Minibinder substitutions against a class F sortase

The starting design was a 63-residue minibinder that rested two helices on a class F sortase from Cellulosimicrobium and ran its C-terminal tail across the surface. Binding effects and structures described here come from models, not experiments.

Target sequence (possibly a single domain): MPVRPARDVPSPPPPAPARVVVGDLGIDLPVEPAGVDPEGRMALPGSGDVAAWYRFGPAPASPTGTTLVAAHVDDPDGVGPFGRLREITTGASVDVVDATGTSYTYTVTDIRSIAKPDVPLDALFDRDGERRLVLVTCGGRWDAERRSYSDNVVVTAVPAR

Starting design: MIRELLKNYEFSDAEFEHLEKHEEKDPEFREFLESLRKRDDLSAEEAWEYIAENFIFIEDFIN

Structure prediction before any mutation:
């Protein structure tokens, strides 16, 4: 017997998200794929005007798991649109439009500002659980010595029907 | 020990430090890295992405 044929015929990869929209906050940003930088951080674009999708995790069409989208709270030009993310409320809508133009609507269920050491990273990058969207930015206090914010603002949203 | 295990990859010091830190938290990660030593077909950049495809090893978000 040859080595087993591919265990499954690979499904086409789900289309990548291309835009994230939070209408109640006036957020409408392009989304680019991102990986892991050398320091073990999600490798975000340098501008707060571009969000990043964790490309090794689920996309909106994926059957399971968390689609994670993050953006800088600010950049050298000032506070970016995700600076308003902490203002979102449960029940608010978030739309993600994928590379094919398909729109996925999510309803916010939880908003938290979490100190960075306490962020439940394994849960936020989960690949196998229920489908959801997580939006992340930084927040809390700026620590000039560490050149970083103290918290992450984490918004969890579930697919709208 | 990760530096010695993976010495044939041209990871930066920052990358090695991150792999070492994460390996301390997850014994399965170390076992995976040992399998990576046998690969001779990947650049350091490709190996880094291969790790990300198989493990959640993110420790933070920038800024």
């Amino acid at each position: 017997m040859p080595v087993r044929p591919a265990r499954d015929v690979p499904s086409p990869p789900p289309p990548a998200p291309a835009r994230v929209v939070v209408g109640d906050l006036g957020i409408d940003l392009p989304v680019e794929p991102a990986g892991v930088d050398p320091e073990g951080r999600m490798a975000l674009p340098g501008s707060g005007d571009v969000a990043a999708w964790y490309r090794f995790g689920p996309a909106p069409a994926s059957p399971t798991g968390t689609t994670l989208v993050a953006a800088h709270v600010d950049d050298p030009d000032g506070v970016g649109p995700f600076g308003r993310l902490r203002e979102i409320t449960t029940g608010a809508s978030v739309d993600v439009v994928d590379a094919t133009g398909t729109s996925y609507t999510y309803t916010v269920t939880d908003i938290r500002s979490i100190a960075k050491p306490d962020v439940p990273l394994d849960a936020l990058f989960d690949r196998d659980g229920e489908r959801r969207l997580v939006l992340v930015t930084c927040g809390g206090r700026w620590d000039a010595e560490r050149r970083s914010y103290s918290d992450n603002v984490v918004v969890t949203a579930v697919p709208a029907r | 020990m990760i530096r010695e295990l993976l010495k044939n990859y041209e990871f930066s010091d920052a990358e090695f430090e991150h792999l070492e830190k994460h390996e301390e938290k997850d014994p399965e990660f170390r076992e995976f890295l040992e399998s990576l030593r046998k690969r001779d077909d990947l650049s350091a950049e490709e190996a880094w992405e291969y790790i990300a495809e198989n493990f959640i090893f993110i420790e933070d978000f920038i800024n």

The binder's second helix lay against the target's P38–G40 loop, and its fourth met target V36, R55, F56 and R127. In the tail, I58 and F61 sat among largely hydrophobic target residues. Each trial was compared with the parent, the best design up to that point.

Trial 1 changed S to E at position 12, I to Q at 56 and D to Y at 60. The serine had grazed target P38, the isoleucine touched F125, and the aspartate met R41, bonded to M42's backbone and formed a salt bridge with K116. The result was a predicted loss. Binder Q56 added a hydrogen bond to target D122, but Y60 kept only the R41 contact, and the tail let go of target H72. The bulky tyrosine may have unsettled the tail.

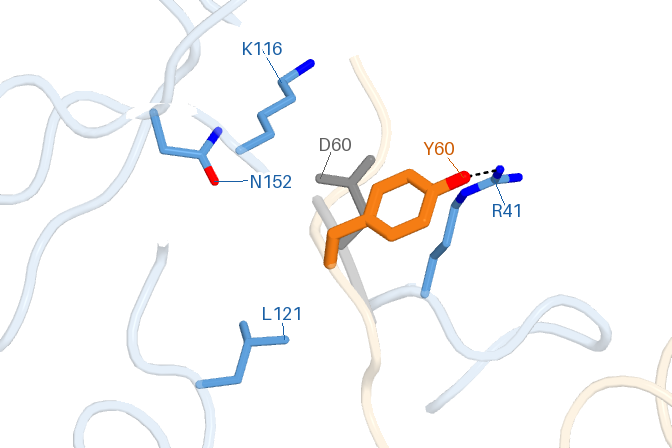
D to Y at position 60 near target R41 and K116, with the old side chain gray, the new one orange and target residues blue. These views use one predicted model apiece and draw its polar contacts as dashes; the text counts only contacts that most of the models share.

Trial 2 substituted H to V at position 18, I to Q at 56 and I to N at 62. These had touched target E39 and G40, F125, and R41 and H72, respectively. A predicted gain made this the parent. Binder V18 kept the histidine's contacts, Q56 bonded to target D122, and N62 traded H72 for a backbone hydrogen bond with M42. The new bonds may have outweighed the tail's lost links to target K116.

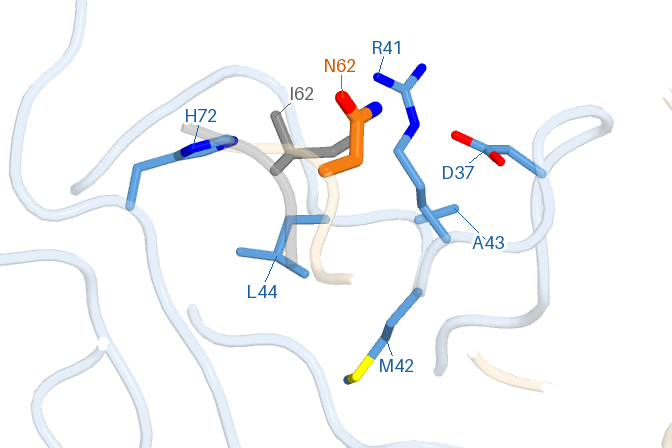
I to N at position 62, with target R41, M42 and H72.

Trial 3 changed E to D at position 15, R to H at 39, I to T at 58 and D to E at 60. The glutamate had touched target P38, the isoleucine V36, M42, Y54 and F125, and the aspartate R41 and M42; the arginine had no lasting partner. The predicted loss was large, with no reliable placement on the target. Threonine's hydroxyl plausibly suited the hydrophobic patch poorly.

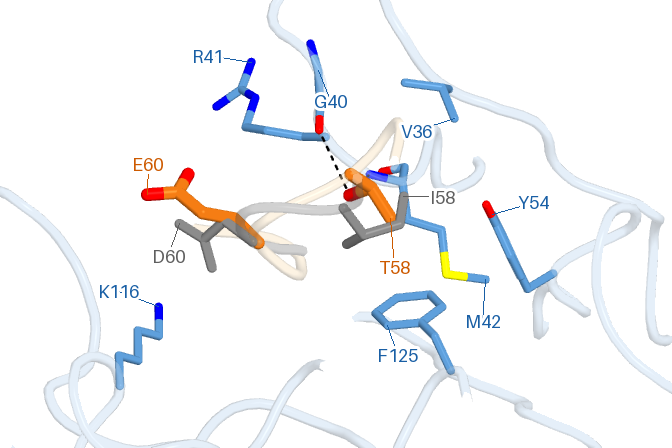
I to T at position 58 and D to E at 60, with target V36, R41, Y54 and F125.

Trial 4 combined E to K at position 15, V to Y at 18, F to E at 61 and N to Q at 62. The first two had lain on the target's P38–G40 loop and the asparagine on R41 and M42, while the phenylalanine filled a pocket including L68, L121, F125 and V136. A large predicted loss followed, and the binding position became uncertain. Burying a charge in that pocket was a likely cost.

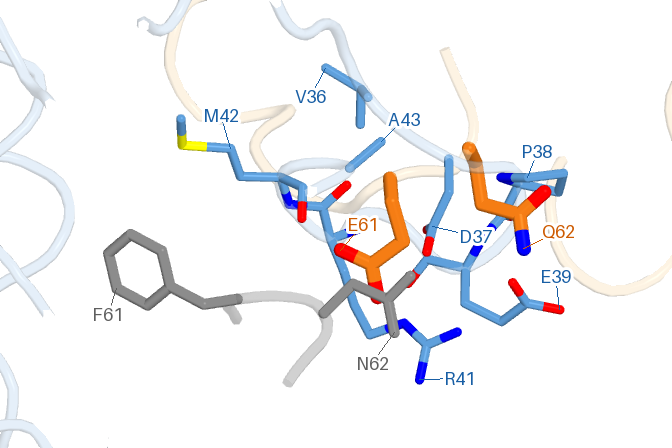
F to E at position 61 and N to Q at 62, overlaid on the parent's pose near target R41 and M42.

Trial 5 made E to W at position 53, I to Q at 58, N to E at 62 and N to W at 63. In order, these had contacted target F56 and R127, the patch around Y54, R41 and M42, and C138. The model gave a large predicted loss and no dependable complex. A polar group at 58 was again suspect, as was the bulk of the tryptophans.

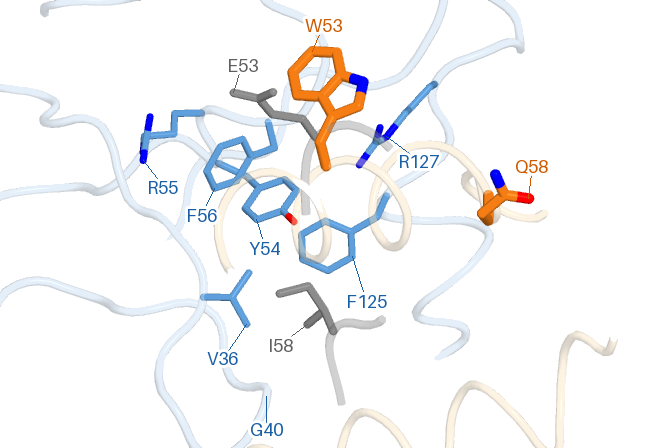
E to W at position 53 and I to Q at 58, overlaid on the parent's pose near target Y54, F56 and R127.

Trial 6 changed R to V at position 39, E to Y at 49, Y to W at 50 and N to Y at 62. The glutamate had paired with target R55 and touched F56, the asparagine met R41 and M42, and the others lacked stable contacts. This brought a large predicted loss, with no trustworthy pose. Removing the charge opposite target R55 may have contributed.

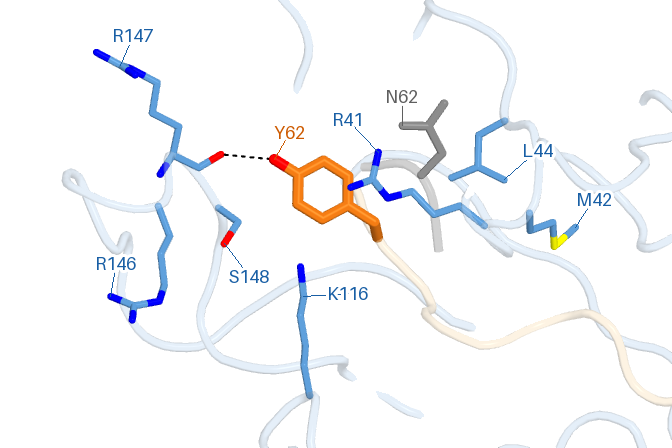
N to Y at position 62, with target R41, M42 and L44.

In trial 7 the substitutions were R to T at position 39, E to K at 49, E to V at 53 and Q to L at 56. The arginine had no regular partner, the glutamates engaged target R55, F56 and R127, and the glutamine met D122 and F125. The predicted loss was large and the placement unresolved. Lysine would be expected to repel target R55, and leucine's side chain cannot hydrogen-bond to D122.

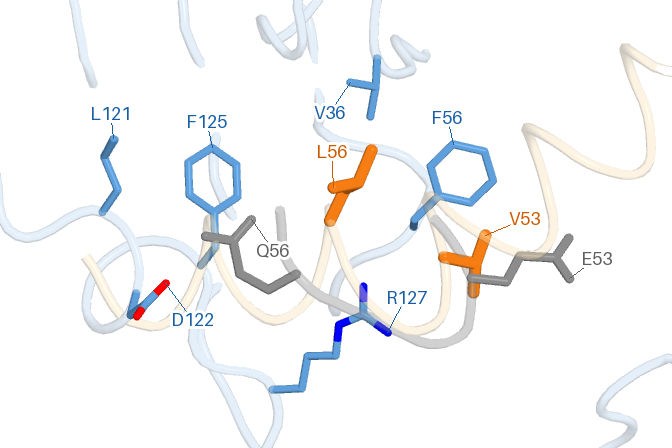
E to V at position 53 and Q to L at 56, overlaid on the parent's pose near target F56, D122 and F125.

Trial 8 changed E to Q at position 15, A to E at 52 and F to Y at 57, which had touched target P38, F56 and R127, and V36, respectively. The variant suffered a large predicted loss and found no convincing position. Glutamate may have been too big for the alanine's place against target F56.

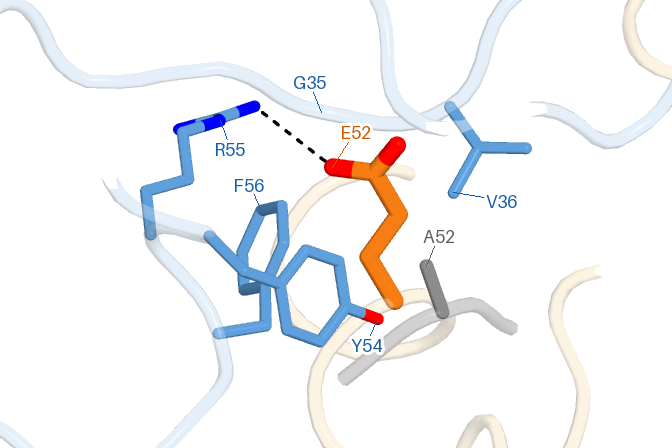
A to E at position 52, with target V36, R55 and F56.

Trial 9 made R to K at position 39, E to Q at 49, F to M at 55 and N to H at 63. The arginine had no consistent contact, the glutamate paired with target R55, the phenylalanine brushed R127 and the asparagine touched C138. A large predicted loss left the pose in doubt. Glutamine is close to glutamate in shape, so the missing charge was one plausible cause.

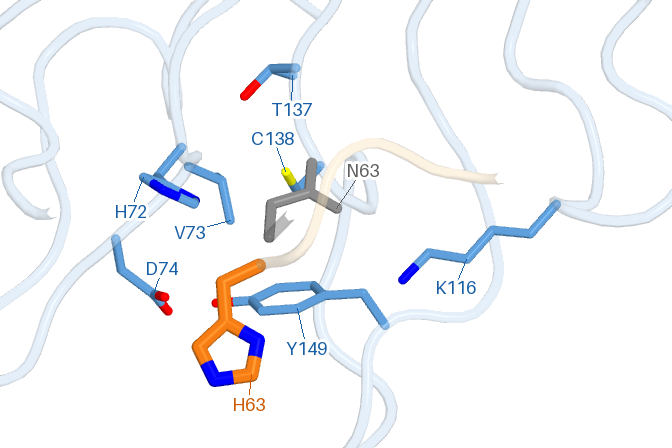
N to H at position 63, with target H72, C138 and Y149.

Trial 10 changed S to E at position 12, E to Q at 15, F to Y at 16 and E to D at 49. The first two had been at target P38, the phenylalanine had no steady partner, and residue 49 met R55 and F56. The outcome was a predicted gain, and the set was carried forward. Binder E12 settled onto target P38, Q15 added a backbone hydrogen bond to it, and D49 kept the R55 salt bridge. Binder D60 also regained target K116. A closer fit at P38 with the charge pair preserved may explain the gain.

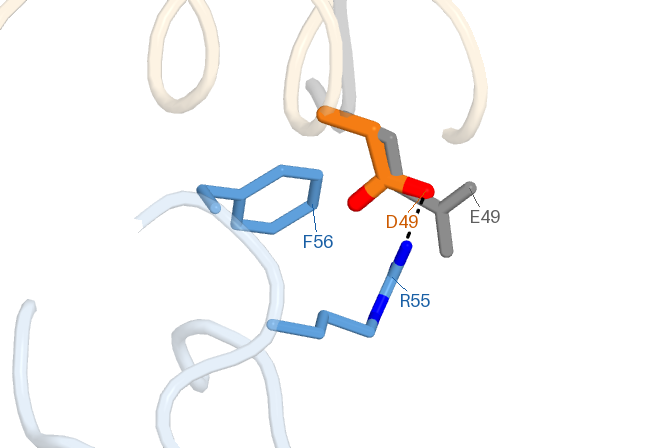
E to D at position 49, with target R55 and F56.

Trial 11 substituted Q to V at position 15, Q to Y at 56 and N to Q at 63. These had hydrogen-bonded to target P38, D122 and K116, respectively. The predicted loss was large, and no credible pose emerged. The polar contacts at 56 and 63 may have depended on side-chain length.

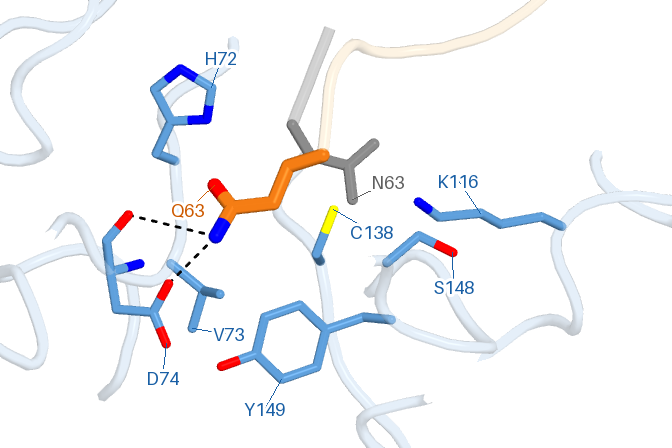
N to Q at position 63, with target K116, C138 and Y149.

Trial 12 changed E to R at positions 12 and 59, D to N at 60 and F to R at 61. The glutamates had met target P38 and G40, the aspartate R41, M42 and K116, and the phenylalanine the pocket. A large predicted loss came with an uncertain placement. Arginine probably suited the pocket poorly, and the tail also turned positive near target R41 and K116.

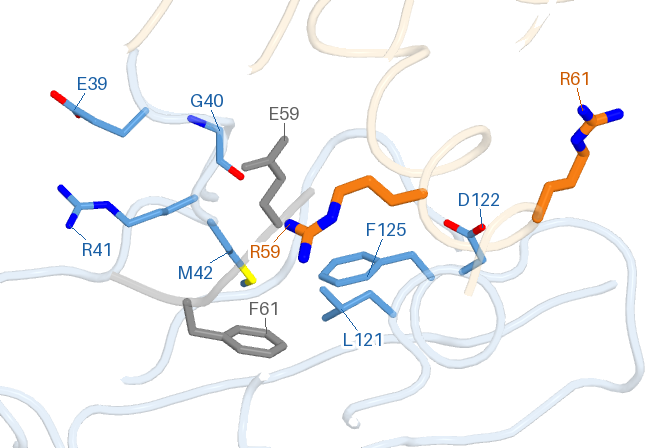
F to R at position 61 and E to R at 59, overlaid on the parent's pose near target G40, R41 and F125.

Trial 13 made A to P at position 52, N to Q at 54 and F to K at 61. The alanine had met target F56 and R127, the asparagine grazed R127, and the phenylalanine occupied the pocket. Here too the predicted loss was large, without a reliable complex. Proline could have distorted the helix, while lysine brought charge to a hydrophobic site.

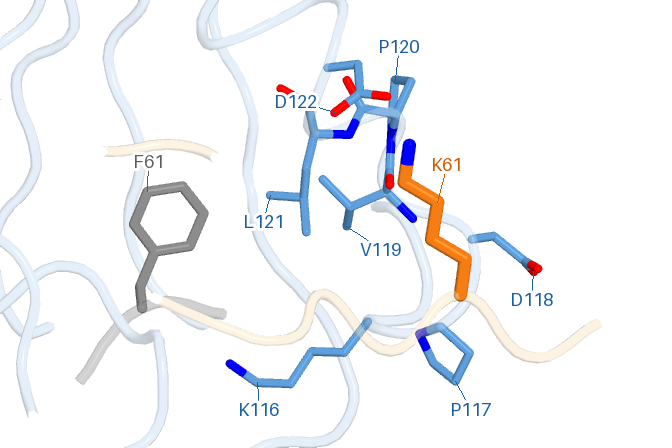
F to K at position 61, overlaid on the parent's pose near target K116, L121 and D122.

Trial 14 changed F to L at position 57, I to V at 58 and F to I at 61, which had contacted target V36, the Y54 patch and the pocket, respectively. This gave a predicted gain and became the parent. Binder L57 only skimmed the target, V58 kept Y54 and F125, and I61 kept L121, F125 and V136 while its backbone bonded to N152. Binder D60 lost target K116 but gained a backbone bond to G40. Smaller hydrophobic side chains perhaps let the tail's backbone seat better.

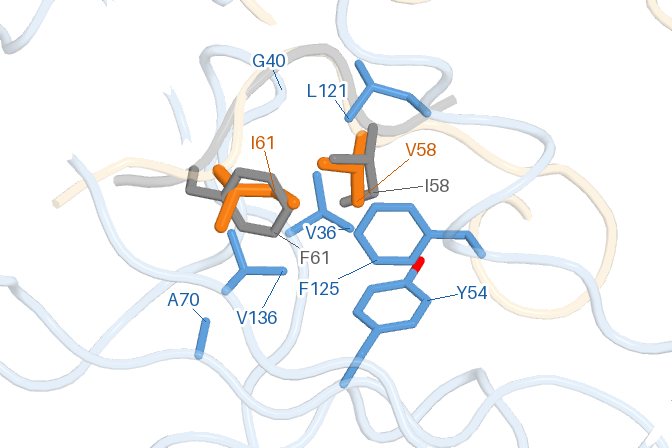
F to I at position 61 and I to V at 58, with target Y54, L121, F125 and V136.

Trial 15 substituted K to R at position 21, E to Q at 45 and D to Y at 60. Only the aspartate had steady contacts, through backbone bonds to target G40 and M42. Predicted binding was essentially unchanged, so the parent stayed. Binder Y60 retained those bonds and touched target R41 and K116. Unlike in trial 1, there was no salt bridge to lose, which may explain the tolerance.

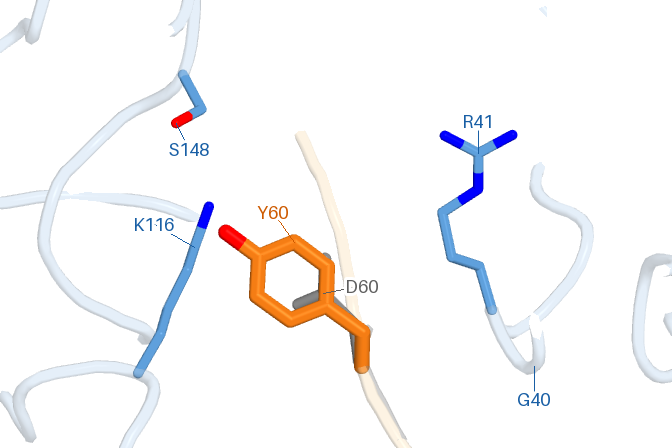
D to Y at position 60, with target G40, R41 and K116.

Trial 16 changed K to S at position 7, another residue without a steady target contact, along with the same E to Q at 45 and D to Y at 60. The prediction stayed about level, and the parent was kept. Binder Y60 again held its backbone bonds and touched target R41, suggesting that the backbone mattered most here.

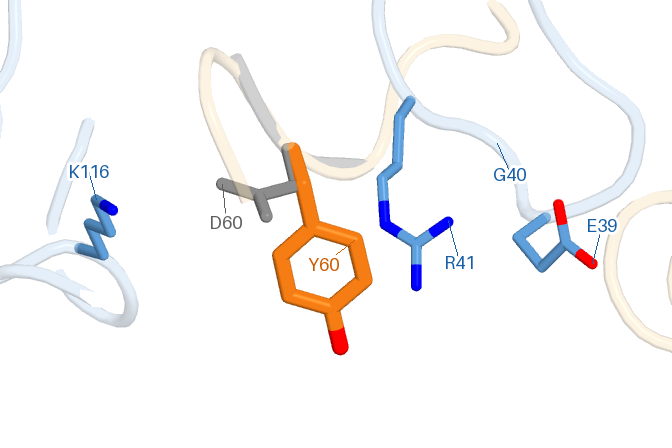
D to Y at position 60, with target E39, G40, R41 and K116.

Trial 17 made A to W at position 52, Q to D at 56 and V to Y at 58. These had contacted target F56 and R127, D122 and F125, and Y54 and F125, respectively. A large predicted loss resulted. Binder W52 reached target V36, D56 paired with R127 instead, and Y58 left its patch for D122. The tail lost its bonds to target G40 and its contact with L121, so the larger rings may have pushed it out of place.

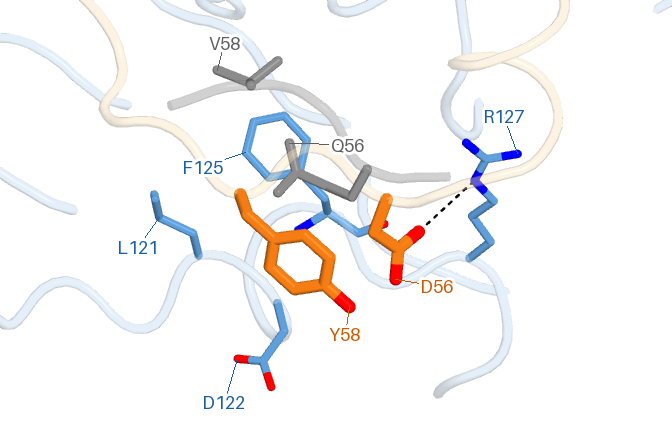
V to Y at position 58 and Q to D at 56, with the parent overlaid on the new pose near target D122, F125 and R127.

Trial 18 changed E to Q at position 12, A to D at 14, D to P at 49 and I to V at 61. The first two had lain at target P38 and E39, the aspartate paired with R55, and the isoleucine sat in the pocket. The predicted loss was large, with no well-defined pose. Proline removed the charge facing target R55, and binder D14 may have repelled E39, so valine could not be judged alone.

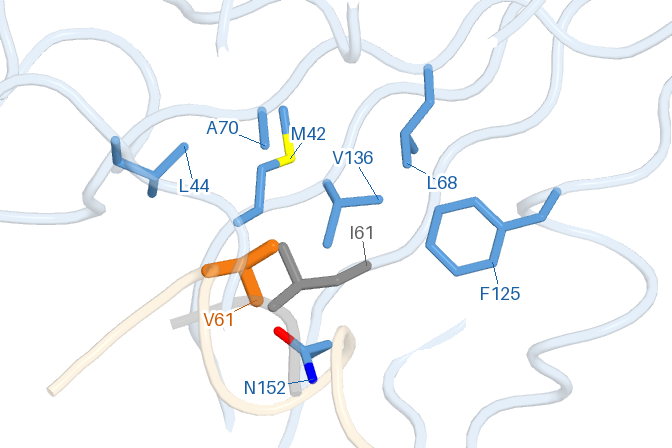
I to V at position 61, with target L68, F125, V136 and N152.

The best design came from trial 14 and also carried the substitutions of trials 2 and 10. It showed a large predicted gain over the start, with a confidently modelled interface.

Final design: MIRELLKNYEFEDAQYEVLEKHEEKDPEFREFLESLRKRDDLSAEEAWDYIAENFQLVEDINN

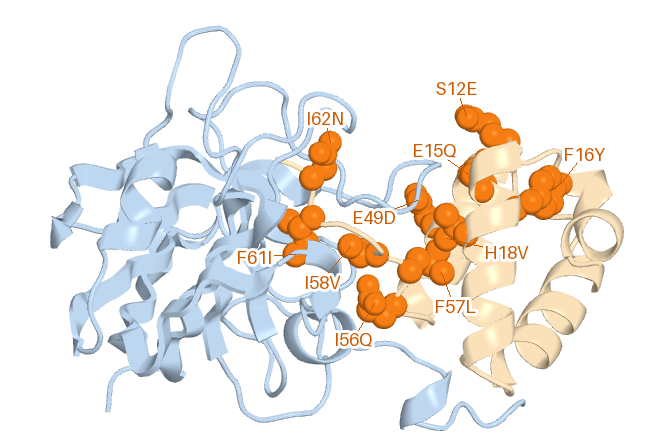
The final complex, with the target pale blue, the binder pale orange and side chains that differ from the start as orange spheres.

Because substitutions always came in groups, individual preferences remained inferences. The predictions favored a binder tail with compact hydrophobic side chains: valine at 58 against target Y54 and F125, and isoleucine at 61 against L121, F125 and V136. Between them, binder positions 59 and 60 supplied backbone bonds to target G40 and M42, and 60 tolerated tyrosine in that setting. Glutamine at 56 reached target D122, and asparagines suited 62 and 63.

On the binder's helices, the predictions favored an acid at 49 facing target R55, alanine at 52 against F56, and Q15 at P38, with W48 and E53 retained. They argued against charge at 61, polar or bulky residues at 58, larger side chains at 52 or 63, and proline in the fourth helix.